# Side-chain replacements in a nanobody designed against UPF0102 protein AKN88_09370

The target was UPF0102 protein AKN88_09370 from Thiopseudomonas alkaliphila.

Target sequence: MQPPNTRQLGQHYEVLAAQYLQRAGLALLQTNWSCRYGEIDLICGQDNLLIFVEVRFRRHHQWGGALESITALKQQKLTRSAQAFLQQHPHYQHLACRFDAVFISKMPDNSLDFNWIENAFGV

Starting nanobody (VHH), numbered sequentially along the chain: QVQLQESGGGLVQAGGSLRLSCAASGSIGDIAGMGWYRQAPGKQRELVAVIVGGLIAYADSVKGRFTISRDNAKNTVYLQMDSLRPEDTAVYYCNAYIFTRKYYEYWGQGTQVTVSS

Folding the sequences together gives this model.
Amino acid sequence: MQPPNTRQLGQHYEVLAAQYLQRAGLALLQTNWSCRYGEIDLICGQDNLLIFVEVRFRRHHQWGGALESITALKQQKLTRSAQAFLQQHPHYQHLACRFDAVFISKMPDNSLDFNWIENAFGV
Amino acid sequence: QVQLQESGGGLVQAGGSLRLSCAASGSIGDIAGMGWYRQAPGKQRELVAVIVGGLIAYADSVKGRFTISRDNAKNTVYLQMDSLRPEDTAVYYCNAYIFTRKYYEYWGQGTQVTVSS
């Protein structure tokens, strides 16, 4: 079976991460929000908290694999994108904000491992 | 221990319609999501449509022409394909993510859709 291309695979696993977070009690507010600075994979809410989520998938690994680190450059792009989001959505500006990450790995037994890291990076 | 069975494929003229179905059976836990992918000869498998919880996503190439829906009582996902084009010709695969103690990915065997000029 030929694997989906990287973009198709990324969109697929972003949808799964959204379901995973919804099952954990988060409200899904936006998906794939874009601006000139970058893209935010998922934007979620919980109580008075606005959560920006980066989703990462590791393909072609056999045993858990190494999870990809969110680089300083990516953190900067996410922060600028989140600021742009808040500027375009003033009704969210009163909320505290947080950046999370969800790492998804395909295991040898064909199961998926979800690693949700709250406060993956700070301001 | 989950089987996915696709049906509804076939030969249709351009501009026509088909409705695909995919039923999940077996040791079904909680179905986190279901969707449709397709693979044309010599091409990579690509996403067509997916439904997860209340979230639906479509590939840009099918937006406005294809509609995904789900009957939770029957554990079945549907793909209504309208305004079919020859470039929609492919094997269409059903996919499901099912939660028991972990999330597991399952695929159907595929159903051929052929759109003639």

Every structure and binding effect described here was computed, not measured.

## CDR2 and the target helix

In round 1, the CDR2 replacement Y58R ranked higher than the starting design and became the parent sequence. The starting nanobody could not be placed reliably on the target, whereas this variant could. Arg58 itself made no consistent contact with the target, so the contacts did not explain the gain.

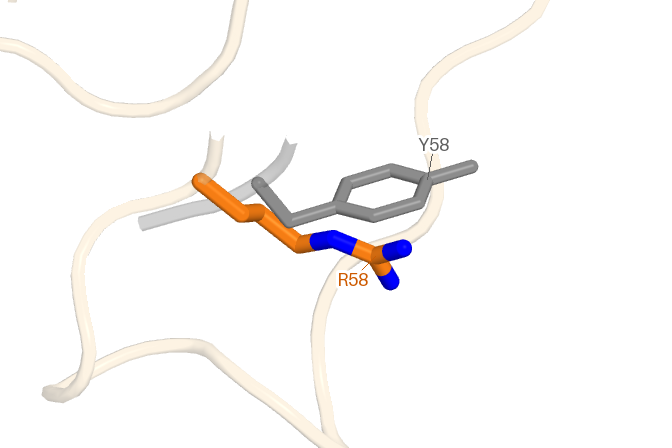
Y58R, with no target residue near enough to draw; close-ups show the old side chain in gray, the new one in orange and target residues in blue. Each close-up shows one of several predicted models, with close polar atoms joined by dashes; the discussion ignores those that don't recur across predictions.

In round 2, V52Y ranked far lower than the parent sequence. Val52 had rested against Val15, Leu16 and Gln19 on the target helix, and the tyrosine variant had no dependable binding mode. A compact aliphatic side chain probably suited this largely nonpolar patch better than an aromatic ring.

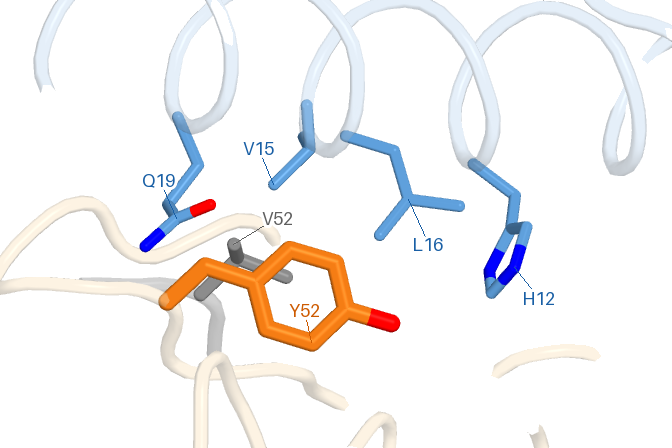
V52Y beside target His12, Val15, Leu16 and Gln19.

## CDR3 and the neighboring loops

Round 3 combined N95F and Y103R in CDR3, with a strongly negative predicted effect. Asn95 had only grazed target His12. Tyr103 had hydrogen-bonded to target Gln19 and Arg23, paired its backbone with Leu112, and lain against Leu112 and Phe114. The variant could not be positioned with confidence. Arginine may have been unsuited to a site with both nonpolar and positive neighbors, but neither replacement was tested alone.

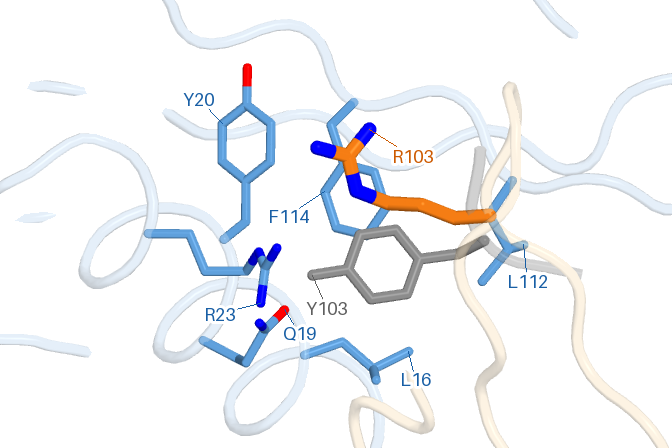
Y103R among target Leu16, Gln19, Tyr20, Arg23, Leu112 and Phe114.

L55F with E105R ranked far lower in round 4. Leu55 in CDR2 had contacted target Leu28, while Glu105 in CDR3 had formed a salt bridge with target Lys106 and backbone hydrogen bonds to Asn110. No reliable complex emerged. Reversing the charge opposite Lys106 was a plausible cause, although the phenylalanine could also have contributed.

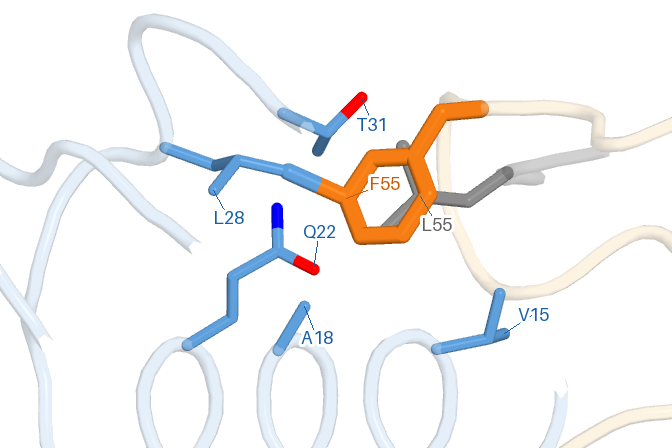
L55F near target Val15, Ala18, Gln22, Leu28 and Thr31.

For G53S and Y103W in round 5, the predicted effect was negative. Gly53 in CDR2 had lightly brushed target Gln19, one of the hydrogen-bond partners of binder Tyr103. The variant's placement was uncertain. Both replacements added bulk and tryptophan lacked the tyrosine hydroxyl, so either might have disturbed the fit around Gln19.

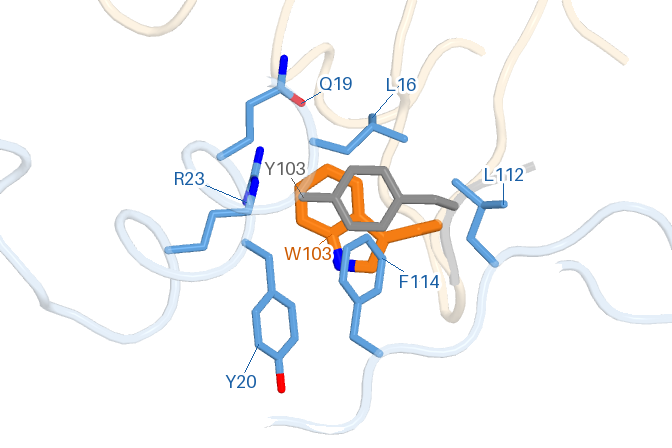
Y103W with target Leu16, Gln19, Tyr20, Arg23, Leu112 and Phe114.

Round 6 paired L55F with F99L and ranked lower. In the parent sequence, Leu55 met target Leu28, and Phe99 in CDR3 leaned on target Arg23. The variant had no well-defined position. Both side chains stayed hydrophobic, which suggested that shape mattered at one or both sites.

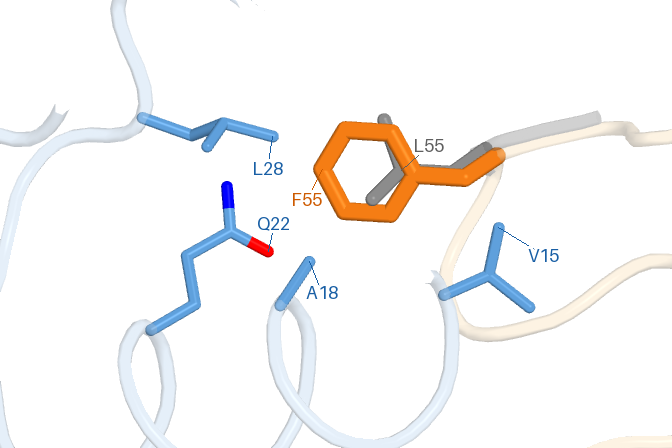
L55F alongside target Val15, Ala18, Gln22 and Leu28.

Y103N and E105R, in round 7, had a large negative predicted effect. They removed the ring that had covered target Leu112 and Phe114 and the acid that had paired with target Lys106, and no trustworthy arrangement remained. Either loss might have loosened the modelled hold of CDR3 on the target's strands.

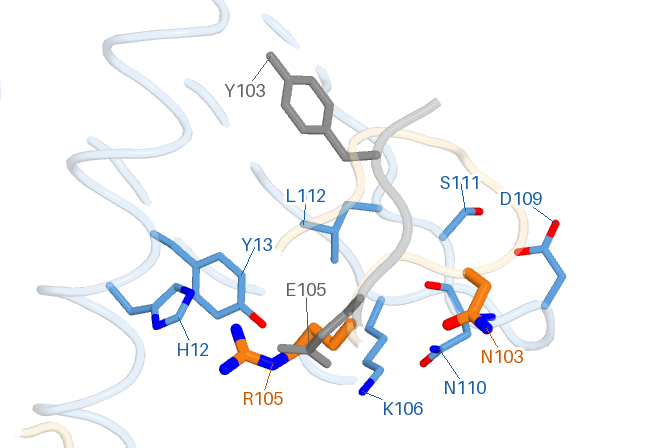
Y103N and E105R laid onto the parent sequence's pose, with target His12, Tyr13, Lys106, Asp109, Asn110, Ser111 and Leu112.

In round 8, the single CDR3 replacement Y104R ranked far lower. Tyr104 had sat against target Ser111, and the arginine variant could not be placed reliably. That modest contact hardly explained so large a drop, though the ring may also have supported the loop's shape.

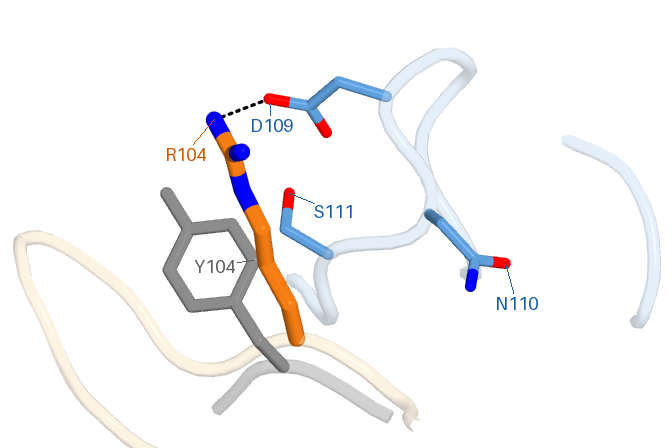
Y104R next to target Asp109, Asn110 and Ser111.

Round 9 introduced D30S and E105H, and the predicted effect was strongly negative. Asp30 in CDR1 had formed a salt bridge with target Arg23, as Glu105 had with target Lys106. Without these acids the binding mode was unresolved, consistent with a need for charge pairing at one or both sites.

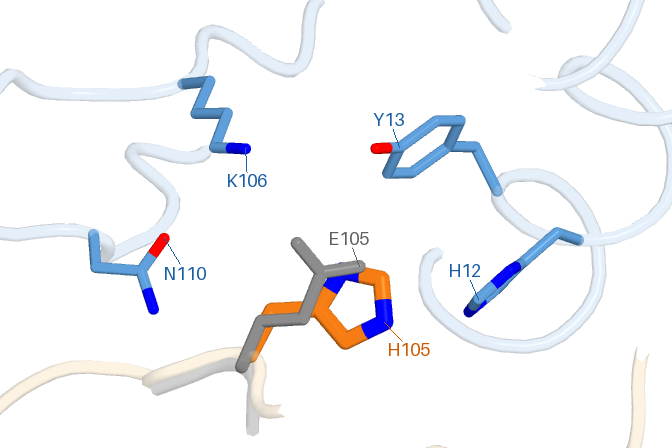
E105H near target His12, Tyr13, Lys106 and Asn110.

With K102Y in round 10, the design ranked far lower. Lys102 in CDR3 had made a salt bridge to target Asp109 and touched Ser111, whereas the variant lacked a convincing placement. A neutral ring probably could not substitute for the flexible, positive side chain. The parent sequence still carried only Y58R.

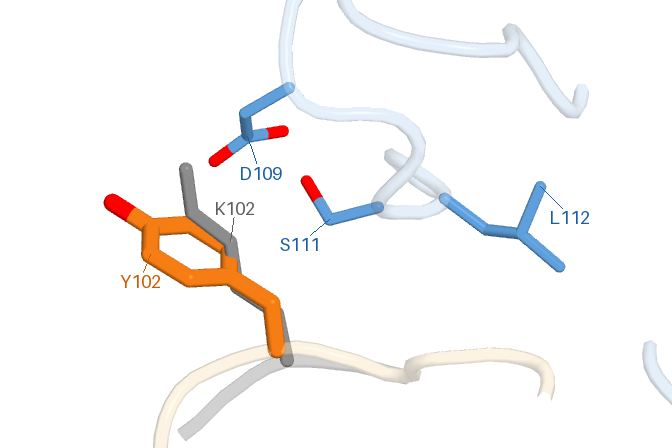
K102Y beside target Asp109, Ser111 and Leu112.

## Around target Gln19 and His12

In round 11, A32Q in CDR1 ranked lower. Ala32 had hydrogen-bonded to target Gln19 through its backbone. Gln32 instead bonded to both Gln19 and Arg23 and rested against Arg23, while binder Tyr103 lost its bond to Gln19. The longer side chain may have competed for partners that were already engaged.

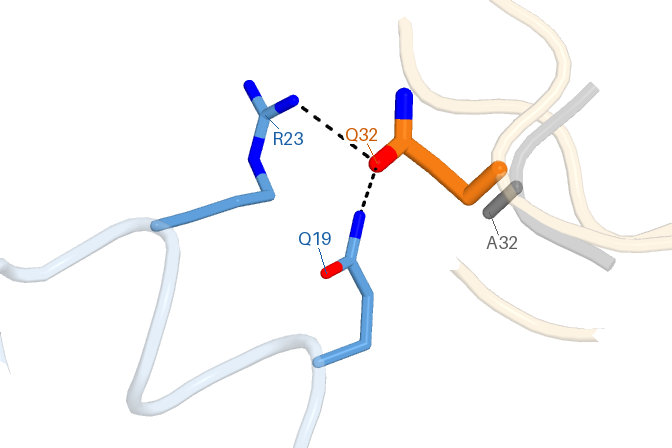
A32Q with target Gln19 and Arg23.

In round 12, Y97T in CDR3 ranked higher and joined Y58R in the parent sequence. Tyr97 had hydrogen-bonded to target His12 and pressed against His12, Leu16 and Leu112, but Thr97 kept only the Leu16 contact. Elsewhere, framework Tyr37 reached target Leu9, and Glu105 gained a hydrogen bond to target Tyr13. Binder Phe99 lost contact with target Arg23, and Tyr103 lost its bond to target Gln19. The smaller residue may have let its neighbors settle more favorably against the helix.

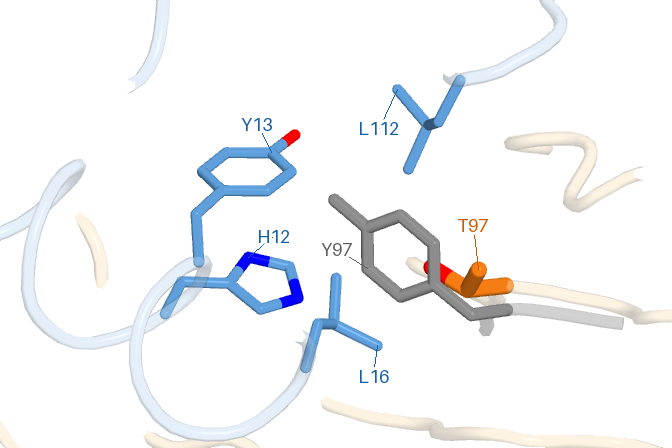
Y97T among target His12, Tyr13, Leu16 and Leu112.

Round 13 combined G53D and N95Y, with a positive predicted effect. Two marginal contacts became defined ones: Asp53 hydrogen-bonded to target Gln19, and Tyr95 both bonded to and lay against target His12. Binder Tyr103 regained its bond to Gln19 but lost the one to Arg23, and Glu105 came against target Leu112. Reaching these polar helix residues probably helped, though the credit could not be divided. Both replacements were carried forward.

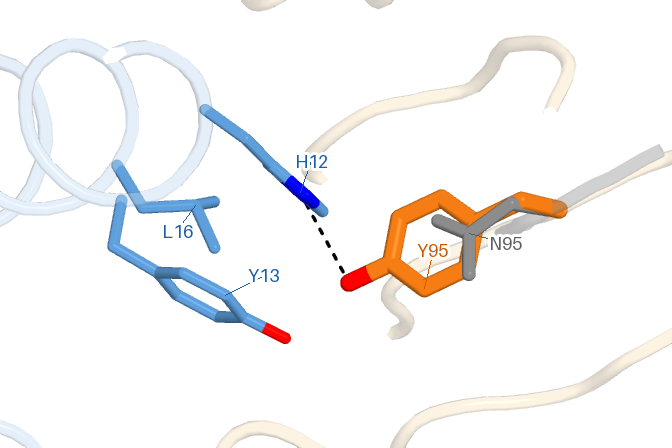
N95Y beside target His12, Tyr13 and Leu16.

## The target's Leu112 strand and adjoining helix

Y103F with Y104E ranked far lower than the updated parent sequence in round 14. Phe103 retained the backbone pairing with target Leu112 and the contacts with Leu112 and Phe114, but lost the Gln19 hydrogen bond and the Leu16 contact. Glu104 merely skimmed target Asn110 and Ser111, where Tyr104 had rested on Ser111. The missing hydroxyl at 103, the exchange of a ring for a charge at 104, or both could have been responsible.

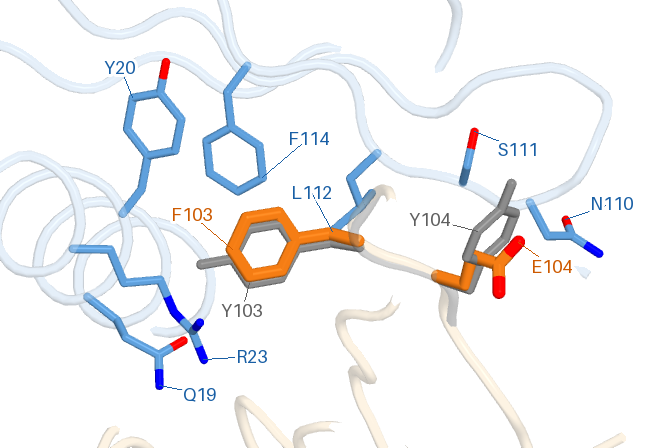
Y103F and Y104E with target Gln19, Tyr20, Arg23, Asn110, Ser111, Leu112 and Phe114.

For A32P and Y95R in round 15, the predicted effect was strongly negative. The Ala32 backbone had bonded to target Gln19 and Tyr95 had engaged target His12, but the variant gave no reliable complex. Proline restricts the backbone and lacks an amide hydrogen, while arginine offered His12 no aromatic ring, so either could have caused the drop.

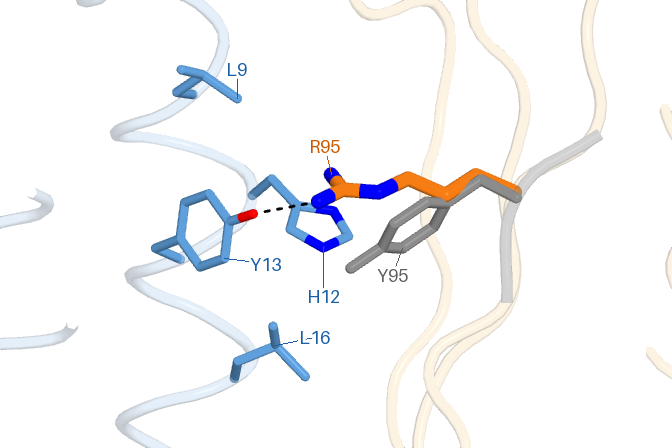
Y95R near target Leu9, His12, Tyr13 and Leu16.

V52W ranked lower in round 16. Like valine, Trp52 contacted target Val15 and Gln19, but it exchanged Leu16 for Ala18 and added a hydrogen bond to Gln22. Binder Leu47 and Val50 gained contacts with target Gln11 and Val15, respectively, and Thr97 bonded to Gln19. However, binder Asp30 lost its salt bridge to Arg23, Ala32 its backbone bond to Gln19, and Tyr37 its contact with Leu9. The large ring appeared to shift the interface at the expense of more useful interactions.

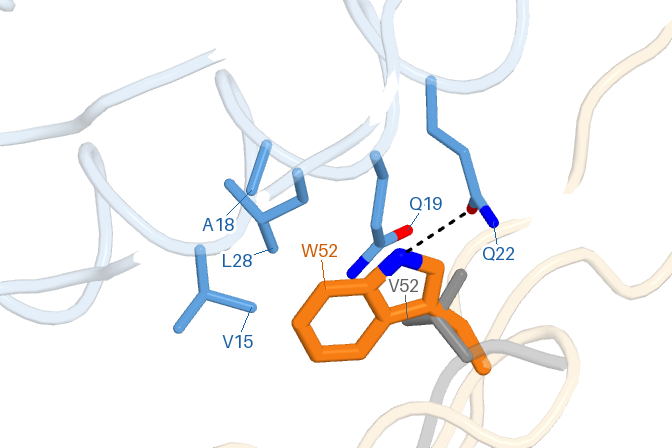
V52W, with the earlier binder laid onto the new pose, beside target Val15, Ala18, Gln19, Gln22 and Leu28.

Round 17 paired A32S with Y103M, and the predicted effect was negative. Ser32 kept the backbone bond to target Gln19 and also bonded to it through the side chain. Met103 preserved the interactions with target Leu112 and Phe114, but not those with Leu16 and Gln19. Binder Tyr37 also lost contact with target Leu9, while target His12 lost its Leu47 contact and its hydrogen bond with Tyr95. Methionine seemed unable to span strand and helix as tyrosine had, although its effect was not isolated.

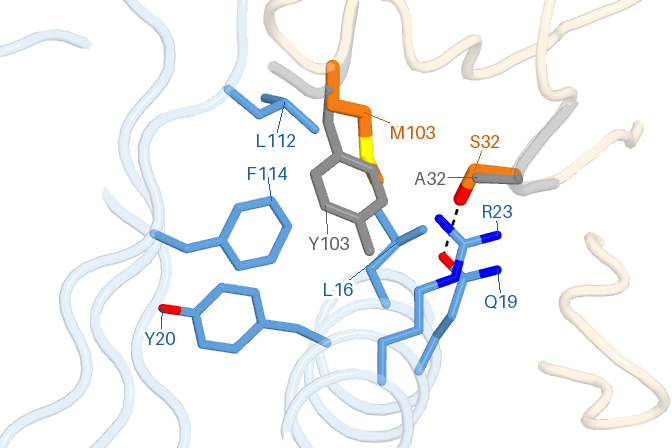
Y103M and A32S with target Leu16, Gln19, Tyr20, Arg23, Leu112 and Phe114.

## The interface as a whole

The best design was that of round 13, carrying G53D, Y58R, N95Y and Y97T. It ranked far higher than the starting nanobody, and its interface was predicted with confidence.

Final sequence: QVQLQESGGGLVQAGGSLRLSCAASGSIGDIAGMGWYRQAPGKQRELVAVIVDGLIARADSVKGRFTISRDNAKNTVYLQMDSLRPEDTAVYYCYATIFTRKYYEYWGQGTQVTVSS

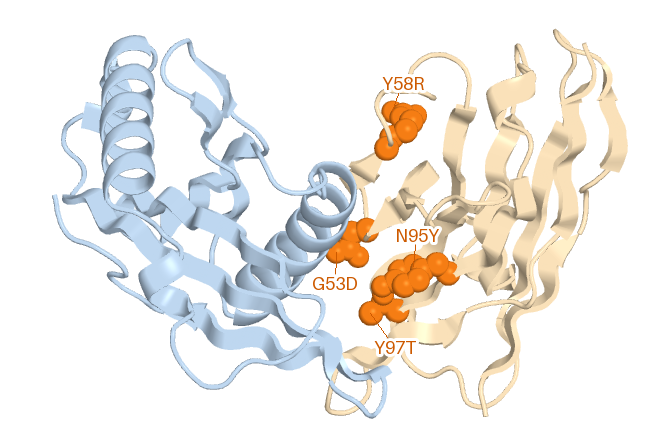
The whole final complex, with the target pale blue, the binder pale orange and the side chains that differ from the start as orange spheres.

The predictions favored a binder that engaged both the target helix and the strand around Leu112. Binder Tyr103 linked them, with its ring on target Leu16, Leu112 and Phe114, a hydrogen bond to Gln19, and its backbone paired with the strand. Beside it, single replacements supported keeping a positive Lys102 opposite target Asp109 and an aromatic Tyr104 on target Ser111. Acids at binder positions 30 and 105 complemented target Arg23 and Lys106. Every variant altering 30, 103 or 105 ranked lower, though none of these positions was changed alone.

Along the helix, the favored binder had compact side chains at Ala32, Val52 and Thr97, with Leu55 against target Val15 and Leu28. Asp53 and Tyr95, favored as a pair, supplied hydrogen bonds to target Gln19 and His12, and framework Tyr37 and Leu47 also surrounded His12. Arg58 was preferred without an evident contact.

The predictions argued against bulky aromatics at binder positions 52 and 97, glutamine at 32, a charge at 104, and removal of the salt bridges or Tyr103. They favored side chains that fitted the shared helix and strand surface over those that simply added contacts of their own.